# Editing a minibinder against a bacterial DUF6566 domain-containing protein

Target, a DUF6566 domain-containing protein: MQYFKGRSHAMNGIPYKGYEIRPTPMQLADTGEWNMELYISKDSGNEITERKFSAGNTFTTKEEAIQHCINFGKQIIDGKSENCTVADL

Starting minibinder: QPAEDDNQAFPEPDPNSGGAVPSRVAIVNEVRAAILRILEARRLPPSPAGRRRAIAEQVARVARRRGVKLPKAFARYVRLKGRLYLQELLRARQ

In silico complex, binder last:
Amino acid sequence: MQYFKGRSHAMNGIPYKGYEIRPTPMQLADTGEWNMELYISKDSGNEITERKFSAGNTFTTKEEAIQHCINFGKQIIDGKSENCTVADL
Amino acid sequence: QPAEDDNQAFPEPDPNSGGAVPSRVAIVNEVRAAILRILEARRLPPSPAGRRRAIAEQVARVARRRGVKLPKAFARYVRLKGRLYLQELLRARQ
């Protein structure tokens, strides 16, 4: 797998409570639906740490998947997720 | 959008982790191995819907073999990981 990313944009993620939520949904070839997949990162000044999360839900449009990624990322950061945390980043 | 399990995401494995593999990761890996075996044996159903059913069957078989019941949100997650893996395998063979 070879992909090339140029310079990342500041607009790729959503800032929230000192973290950055970056939706990265992938499209399923068989249905055209999009999954819920995201990174949450934290910049502590000396390093940037991140963690990836995904779910089994799918959505008809990429925009819907992105919105759900943002909403779930906020829930994880708020400590409201049963299986996901970023408190140790 | 389904109301159930909207808040049930799972952390993805860190490939640089040196620790023991969590049970959820082991289950996904076992399902991925089963999918590969079906593809290599040329037993993959021809239709997309049939392929999704075959993946669901493998998830159920893995759970049964391990003697566990998978929560609905996790089972859905494992099935999706299986679908994405099959998609990757088919793309690589073109």

All structures and binding effects here are computed predictions, and none has been tested by experiment.

## Variant 1

Q: What does R52->E do in the binder's second helix?

A: Computed binding goes down sharply. Binder R52 forms a salt bridge with target D30, and with glutamate there the model cannot place the binder reliably. Swapping attraction for repulsion is the likely cause.

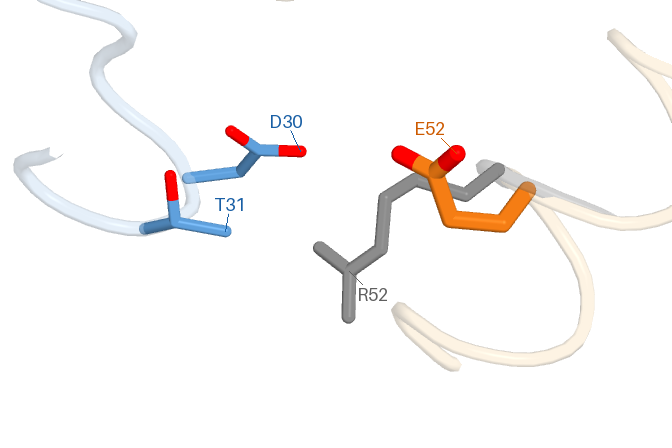
R52->E overlaid on the parent's pose near target D30 and T31, with the old side chain gray, the new one orange and target residues blue. Only one of the repeated predictions is pictured each time, with dashes for its possible hydrogen bonds; the text follows the consensus of the predictions, so the two can differ.

## Variant 2

Q: How does A9->E fare in the binder's N-terminal loop?

A: It ranks worse. Binder A9 rests against target F72, whereas glutamate finds no lasting partner, perhaps because a charge suits this aromatic surface poorly. The pose shifts, and binder Q8 and F10 lose target N83 while binder E12 loses target F53.

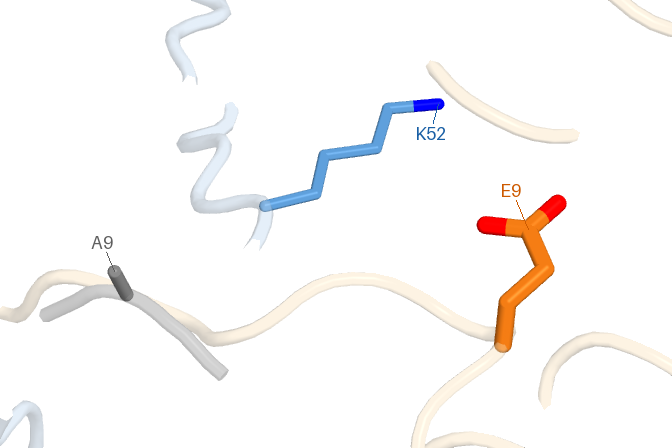
A9->E near target K52, with the parent overlaid on the new pose.

## Variant 3

Q: What about N7->S, earlier in that loop?

A: The prediction is about level, so the parent stays. Serine lies against target F72 as asparagine does, suggesting that this contact does not need the amide.

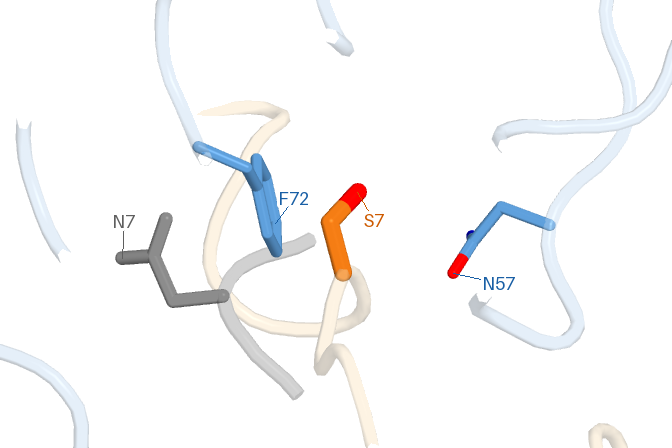
N7->S near target N57 and F72, with the parent overlaid on the new pose.

## Variant 4

Q: What follows from E12->N, farther along the loop?

A: It is predicted to diminish binding. Binder E12 pairs backbone to backbone with target K52, hydrogen-bonds to S54 and lies against K52 and F53. The shorter, neutral asparagine keeps all but the F53 contact, so either length or charge could matter. Binder L80 also trades target T58 for N35.

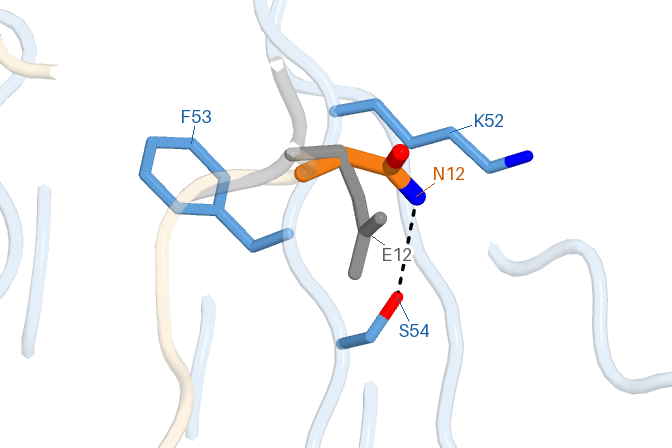
E12->N beside target K52, F53 and S54.

## Variant 5

Q: How does A60->E affect the binder's second helix?

A: Computed binding goes up, and this variant becomes the parent. Neither alanine nor glutamate makes lasting contact with the target, so the contacts do not explain the gain.

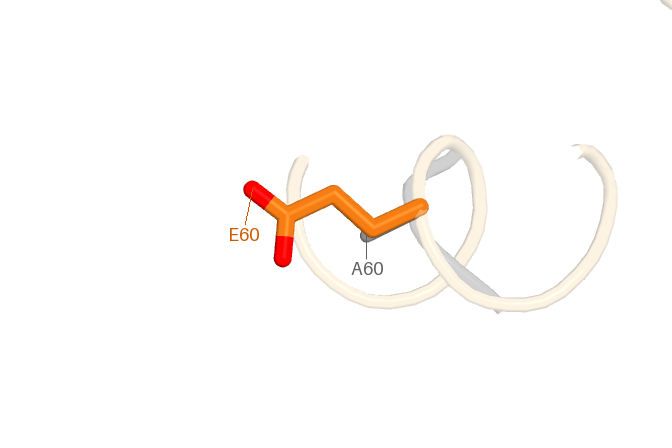
A60->E, with no target residue near enough to draw.

## Variant 6

Q: What happens with R52->F in the same helix?

A: It comes out behind in the prediction. Phenylalanine cannot replace arginine's salt bridge to target D30 and finds no other stable contact. Losing the positive charge appears costly even without adding a negative one.

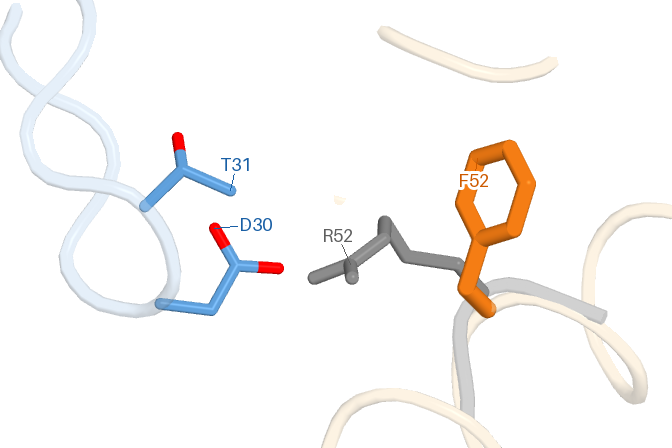
R52->F near target D30 and T31.

## Variant 7

Q: Where does L80->F, in the binder's third helix, rank?

A: It ranks far worse. Binder L80 nestles against target L28, G56 and T58. Phenylalanine keeps L28 and G56 but touches N35 instead of T58, and binder L84 loses target L28. The rigid ring may be too bulky to let the helix settle.

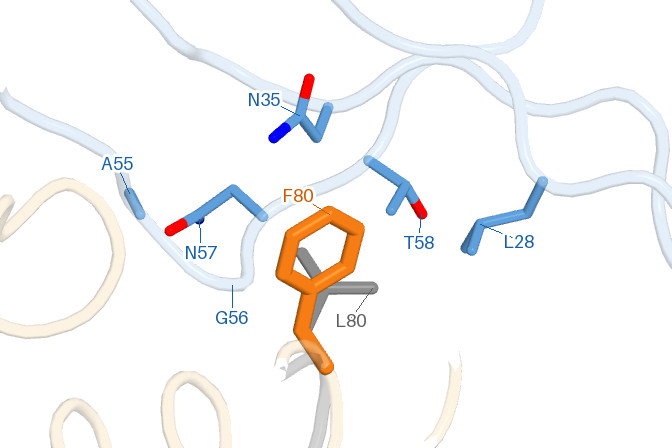
L80->F among target L28, N35, A55, G56, N57 and T58.

## Variant 8

Q: And K81->H, one residue along?

A: This edit is predicted to diminish binding greatly. Binder K81 only grazes target S54, while histidine hydrogen-bonds to it. Binder L84 gains target M26, but binder E12 loses target F53. The new bond may come at the loop's expense, though the contacts hardly explain so large a drop.

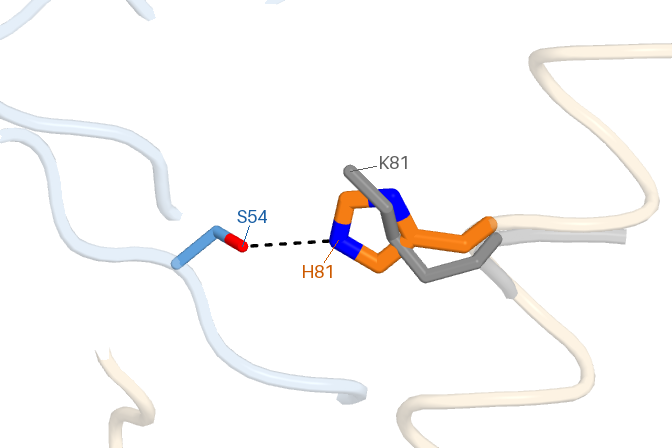
K81->H beside target S54.

## Variant 9

Q: What does E12->R do to the binder's loop?

A: Computed binding goes down steeply. Arginine holds none of glutamate's contacts with target K52, F53 and S54, and the pose shifts. Binder F10 loses its backbone bond to target S54 and its contact with N83, binder P11 leaves target F53, and binder K81 ends up near the like-charged target K52. Repulsion from that lysine plausibly dislodges the loop.

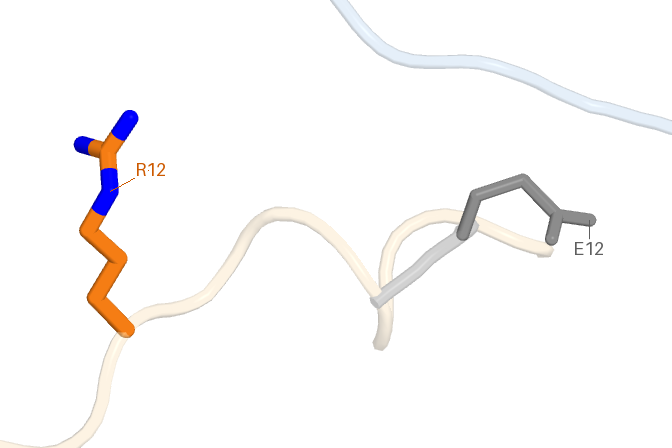
E12->R, with the parent overlaid on the new pose and no target residue near enough to draw.

## Variant 10

Q: How does the neighboring edit P11->E fare?

A: It is predicted to boost binding and joins A60->E in the parent. Binder P11 touches target F53. Glutamate keeps that contact, lies along target R51 and forms a salt bridge with it. The charge pair probably outweighs the contact lost between binder F10 and target N83.

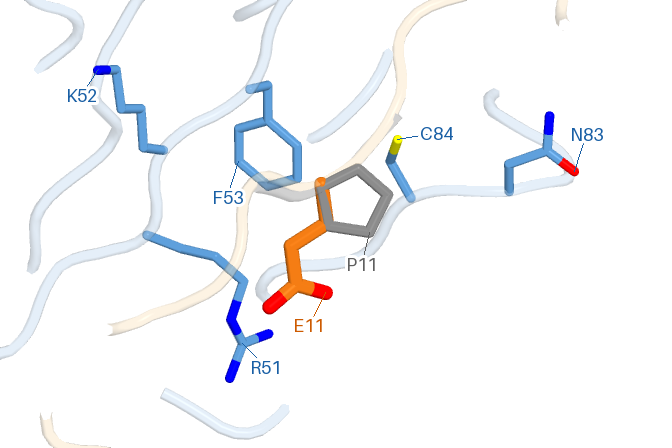
P11->E near target R51, K52, F53, N83 and C84.

## Variant 11

Q: What is the effect of A9->V in the loop?

A: It ranks about the same and is not carried forward. Valine keeps alanine's contact with target F72, reaches F53 and makes a backbone hydrogen bond to N83, while binder N7 gains a hydrogen bond to target N57. A small nonpolar side chain seems to fit, but the extra contacts bring no clear benefit.

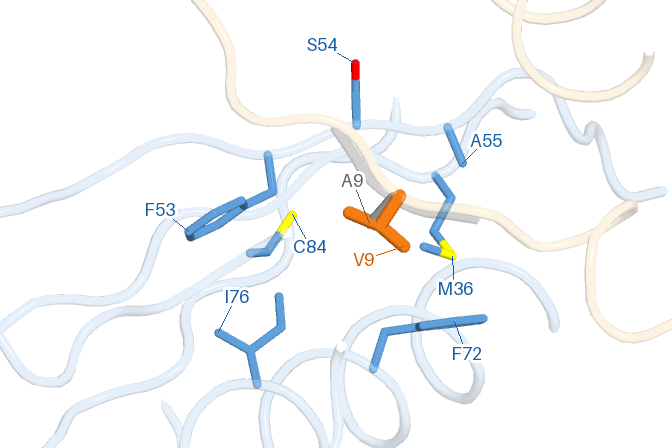
A9->V near target M36, F53, F72 and C84.

## Variant 12

Q: What happens with E12->Q in the loop?

A: The variant comes out behind in the prediction. Glutamine keeps the bonds to target K52 and S54 but loses F53, and binder K81 gains a hydrogen bond to target S54. Glutamine is about as long as glutamate, which points to the missing charge near target K52.

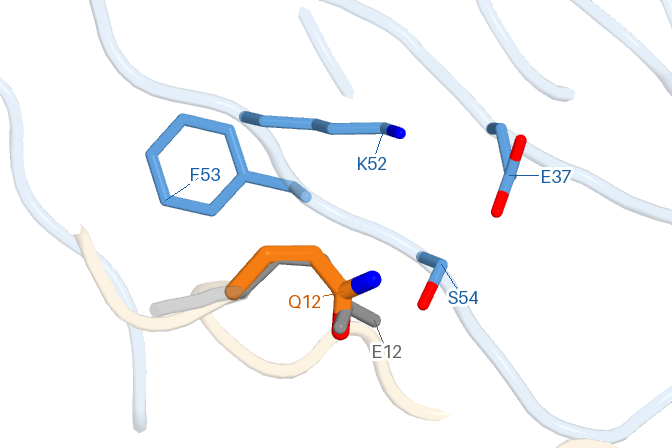
E12->Q near target E37, K52, F53 and S54.

## Variant 13

Q: How does the loop respond to Q8->R?

A: Computed binding holds about steady, and the parent stays. In this parent, binder Q8 only skims the target, including N57, F72, E82 and N83. Arginine is just as loosely engaged and no longer brushes G56, E82 or N83, so little seems to depend on this side chain.

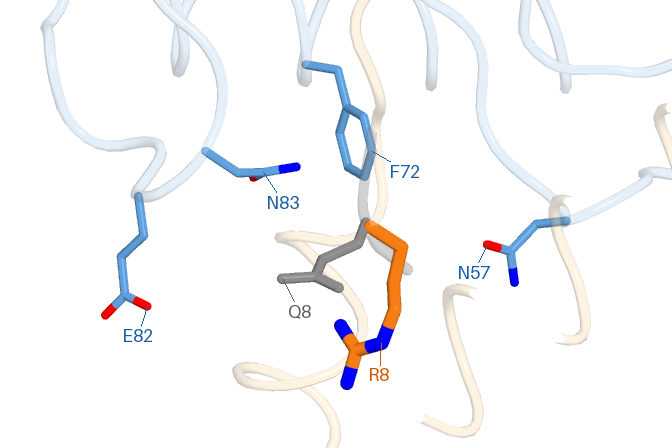
Q8->R near target N57, F72, E82 and N83.

## Variant 14

Q: What does N7->S do now that the parent carries A60->E + P11->E?

A: Again the ranking is about level, and the edit is not kept. Binder N7 now touches target N57 as well as F72. Serine keeps only F72, so the N57 contact appears dispensable.

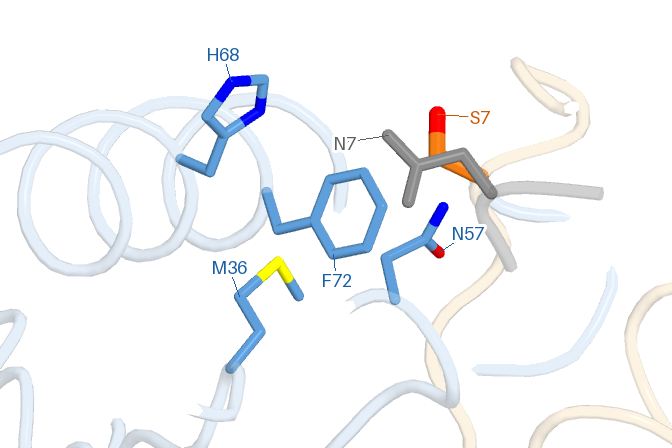
N7->S near target M36, N57, H68 and F72.

## Variant 15

Q: And what does E12->N do in this parent?

A: It ranks worse. This time asparagine retains all of glutamate's contacts with target K52, F53 and S54, and binder Q8, F10 and R24 gain contacts with target N83. Losing F53 therefore cannot be the whole story at this position. The likelier reason is that asparagine, glutamine and arginine all lack the negative charge.

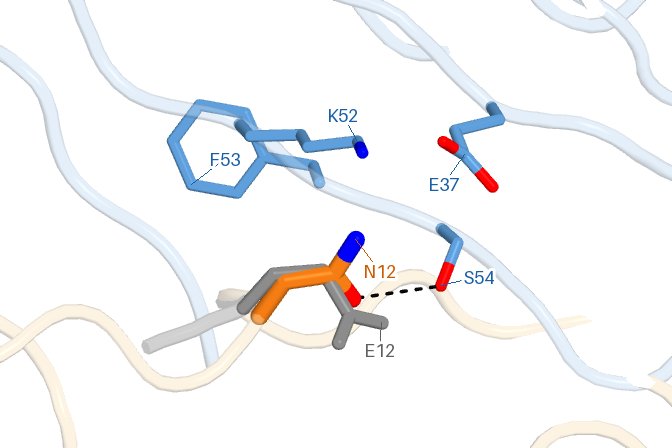
E12->N near target E37, K52, F53 and S54.

## Variant 16

Q: How does R52->W fare in the second helix?

A: It comes out far behind in the prediction. Tryptophan hydrogen-bonds to target D30 and lies against D30 and T31, but arginine's salt bridge is gone. Together with the glutamate and phenylalanine results, this suggests that D30 needs a positive partner more than added contact.

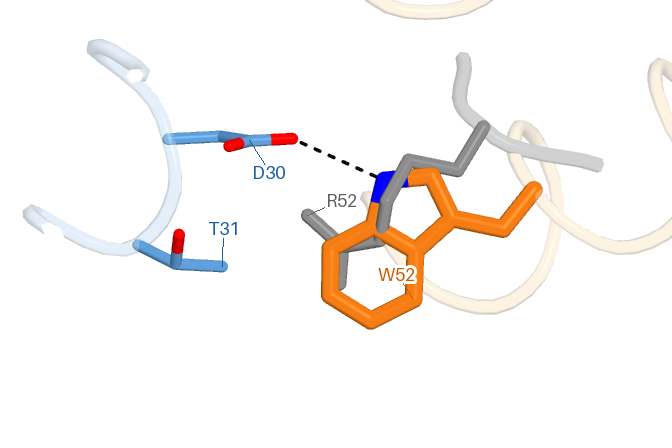
R52->W beside target D30 and T31.

## Variant 17

Q: What follows from R76->N in the third helix?

A: Computed binding is essentially unchanged, so the parent stays. Binder R76 lies against target G56 and N57, while the shorter asparagine merely brushes G56. This arginine has no salt bridge to lose, which may be why it is replaceable.

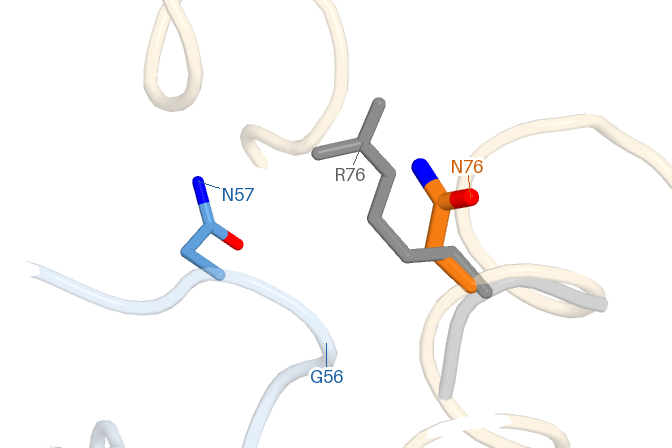
R76->N near target G56 and N57.

## Variant 18

Q: What does Q87->N do farther along that helix?

A: It is predicted to diminish binding. Binder Q87 hydrogen-bonds to the backbone of target Q27 and A29 and rests against L28 and A29. Asparagine has the same amide on a side chain one carbon shorter and only grazes L28 and A29, apparently unable to reach the backbone.

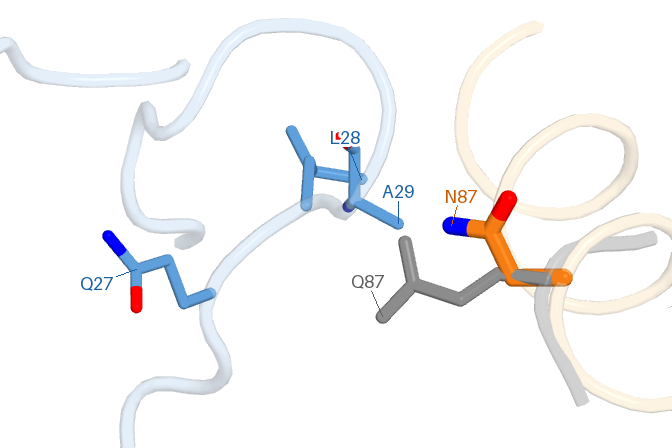
Q87->N near target Q27, L28 and A29.

## Variant 19

Q: How does Q87->I fare at the same position?

A: It ranks far worse. Isoleucine's side chain cannot form glutamine's hydrogen bonds to target Q27 and A29, and it leans on D30 instead. Binder R83 also loses target L28. This site seems to need both reach and a polar tip.

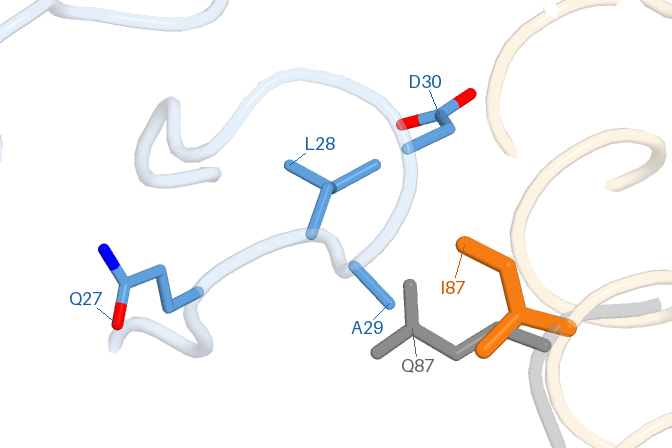
Q87->I near target Q27, L28, A29 and D30.

## The resulting design

The best design carries P11->E + A60->E. It ranks far better than the start, and its interface is modelled with confidence.

Its sequence: QPAEDDNQAFEEPDPNSGGAVPSRVAIVNEVRAAILRILEARRLPPSPAGRRRAIAEQVERVARRRGVKLPKAFARYVRLKGRLYLQELLRARQ

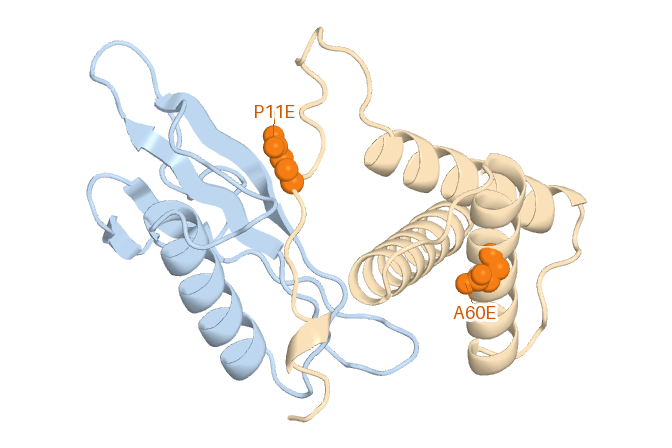
The final complex, with the target pale blue, the binder pale orange and the side chains that differ from the start as orange spheres.

## What this target wants from a binder

Along the target's R51 to S54 strand, the predictions favor a loop that pairs backbone to backbone through binder F10 and E12. They favor glutamate at binder position 11, facing target R51, and at position 12, beside target K52, where neutral amides cost predicted binding and arginine costs much more. Binder position 9, against target F72, suits alanine or valine rather than glutamate.

At the target's Q27 to D30 loop, the predictions favor arginine at binder position 52 for its salt bridge to D30, and glutamine at 87 for its bonds to the target backbone. Acidic or aromatic residues at 52, and shorter or nonpolar ones at 87, are best avoided. Leucine at binder position 80, against target L28, is strongly preferred to phenylalanine, as is lysine to histidine at 81. Binder Y77, R83 and L84 also line the interface, with R83 bridging to target D30, but none of them was varied.

Binder positions 7, 8 and 76 tolerate the edits tried, and glutamate at 60 is favored without touching the target. Overall, the predictions favor matched charges and side chains of the right reach over simply adding contacts.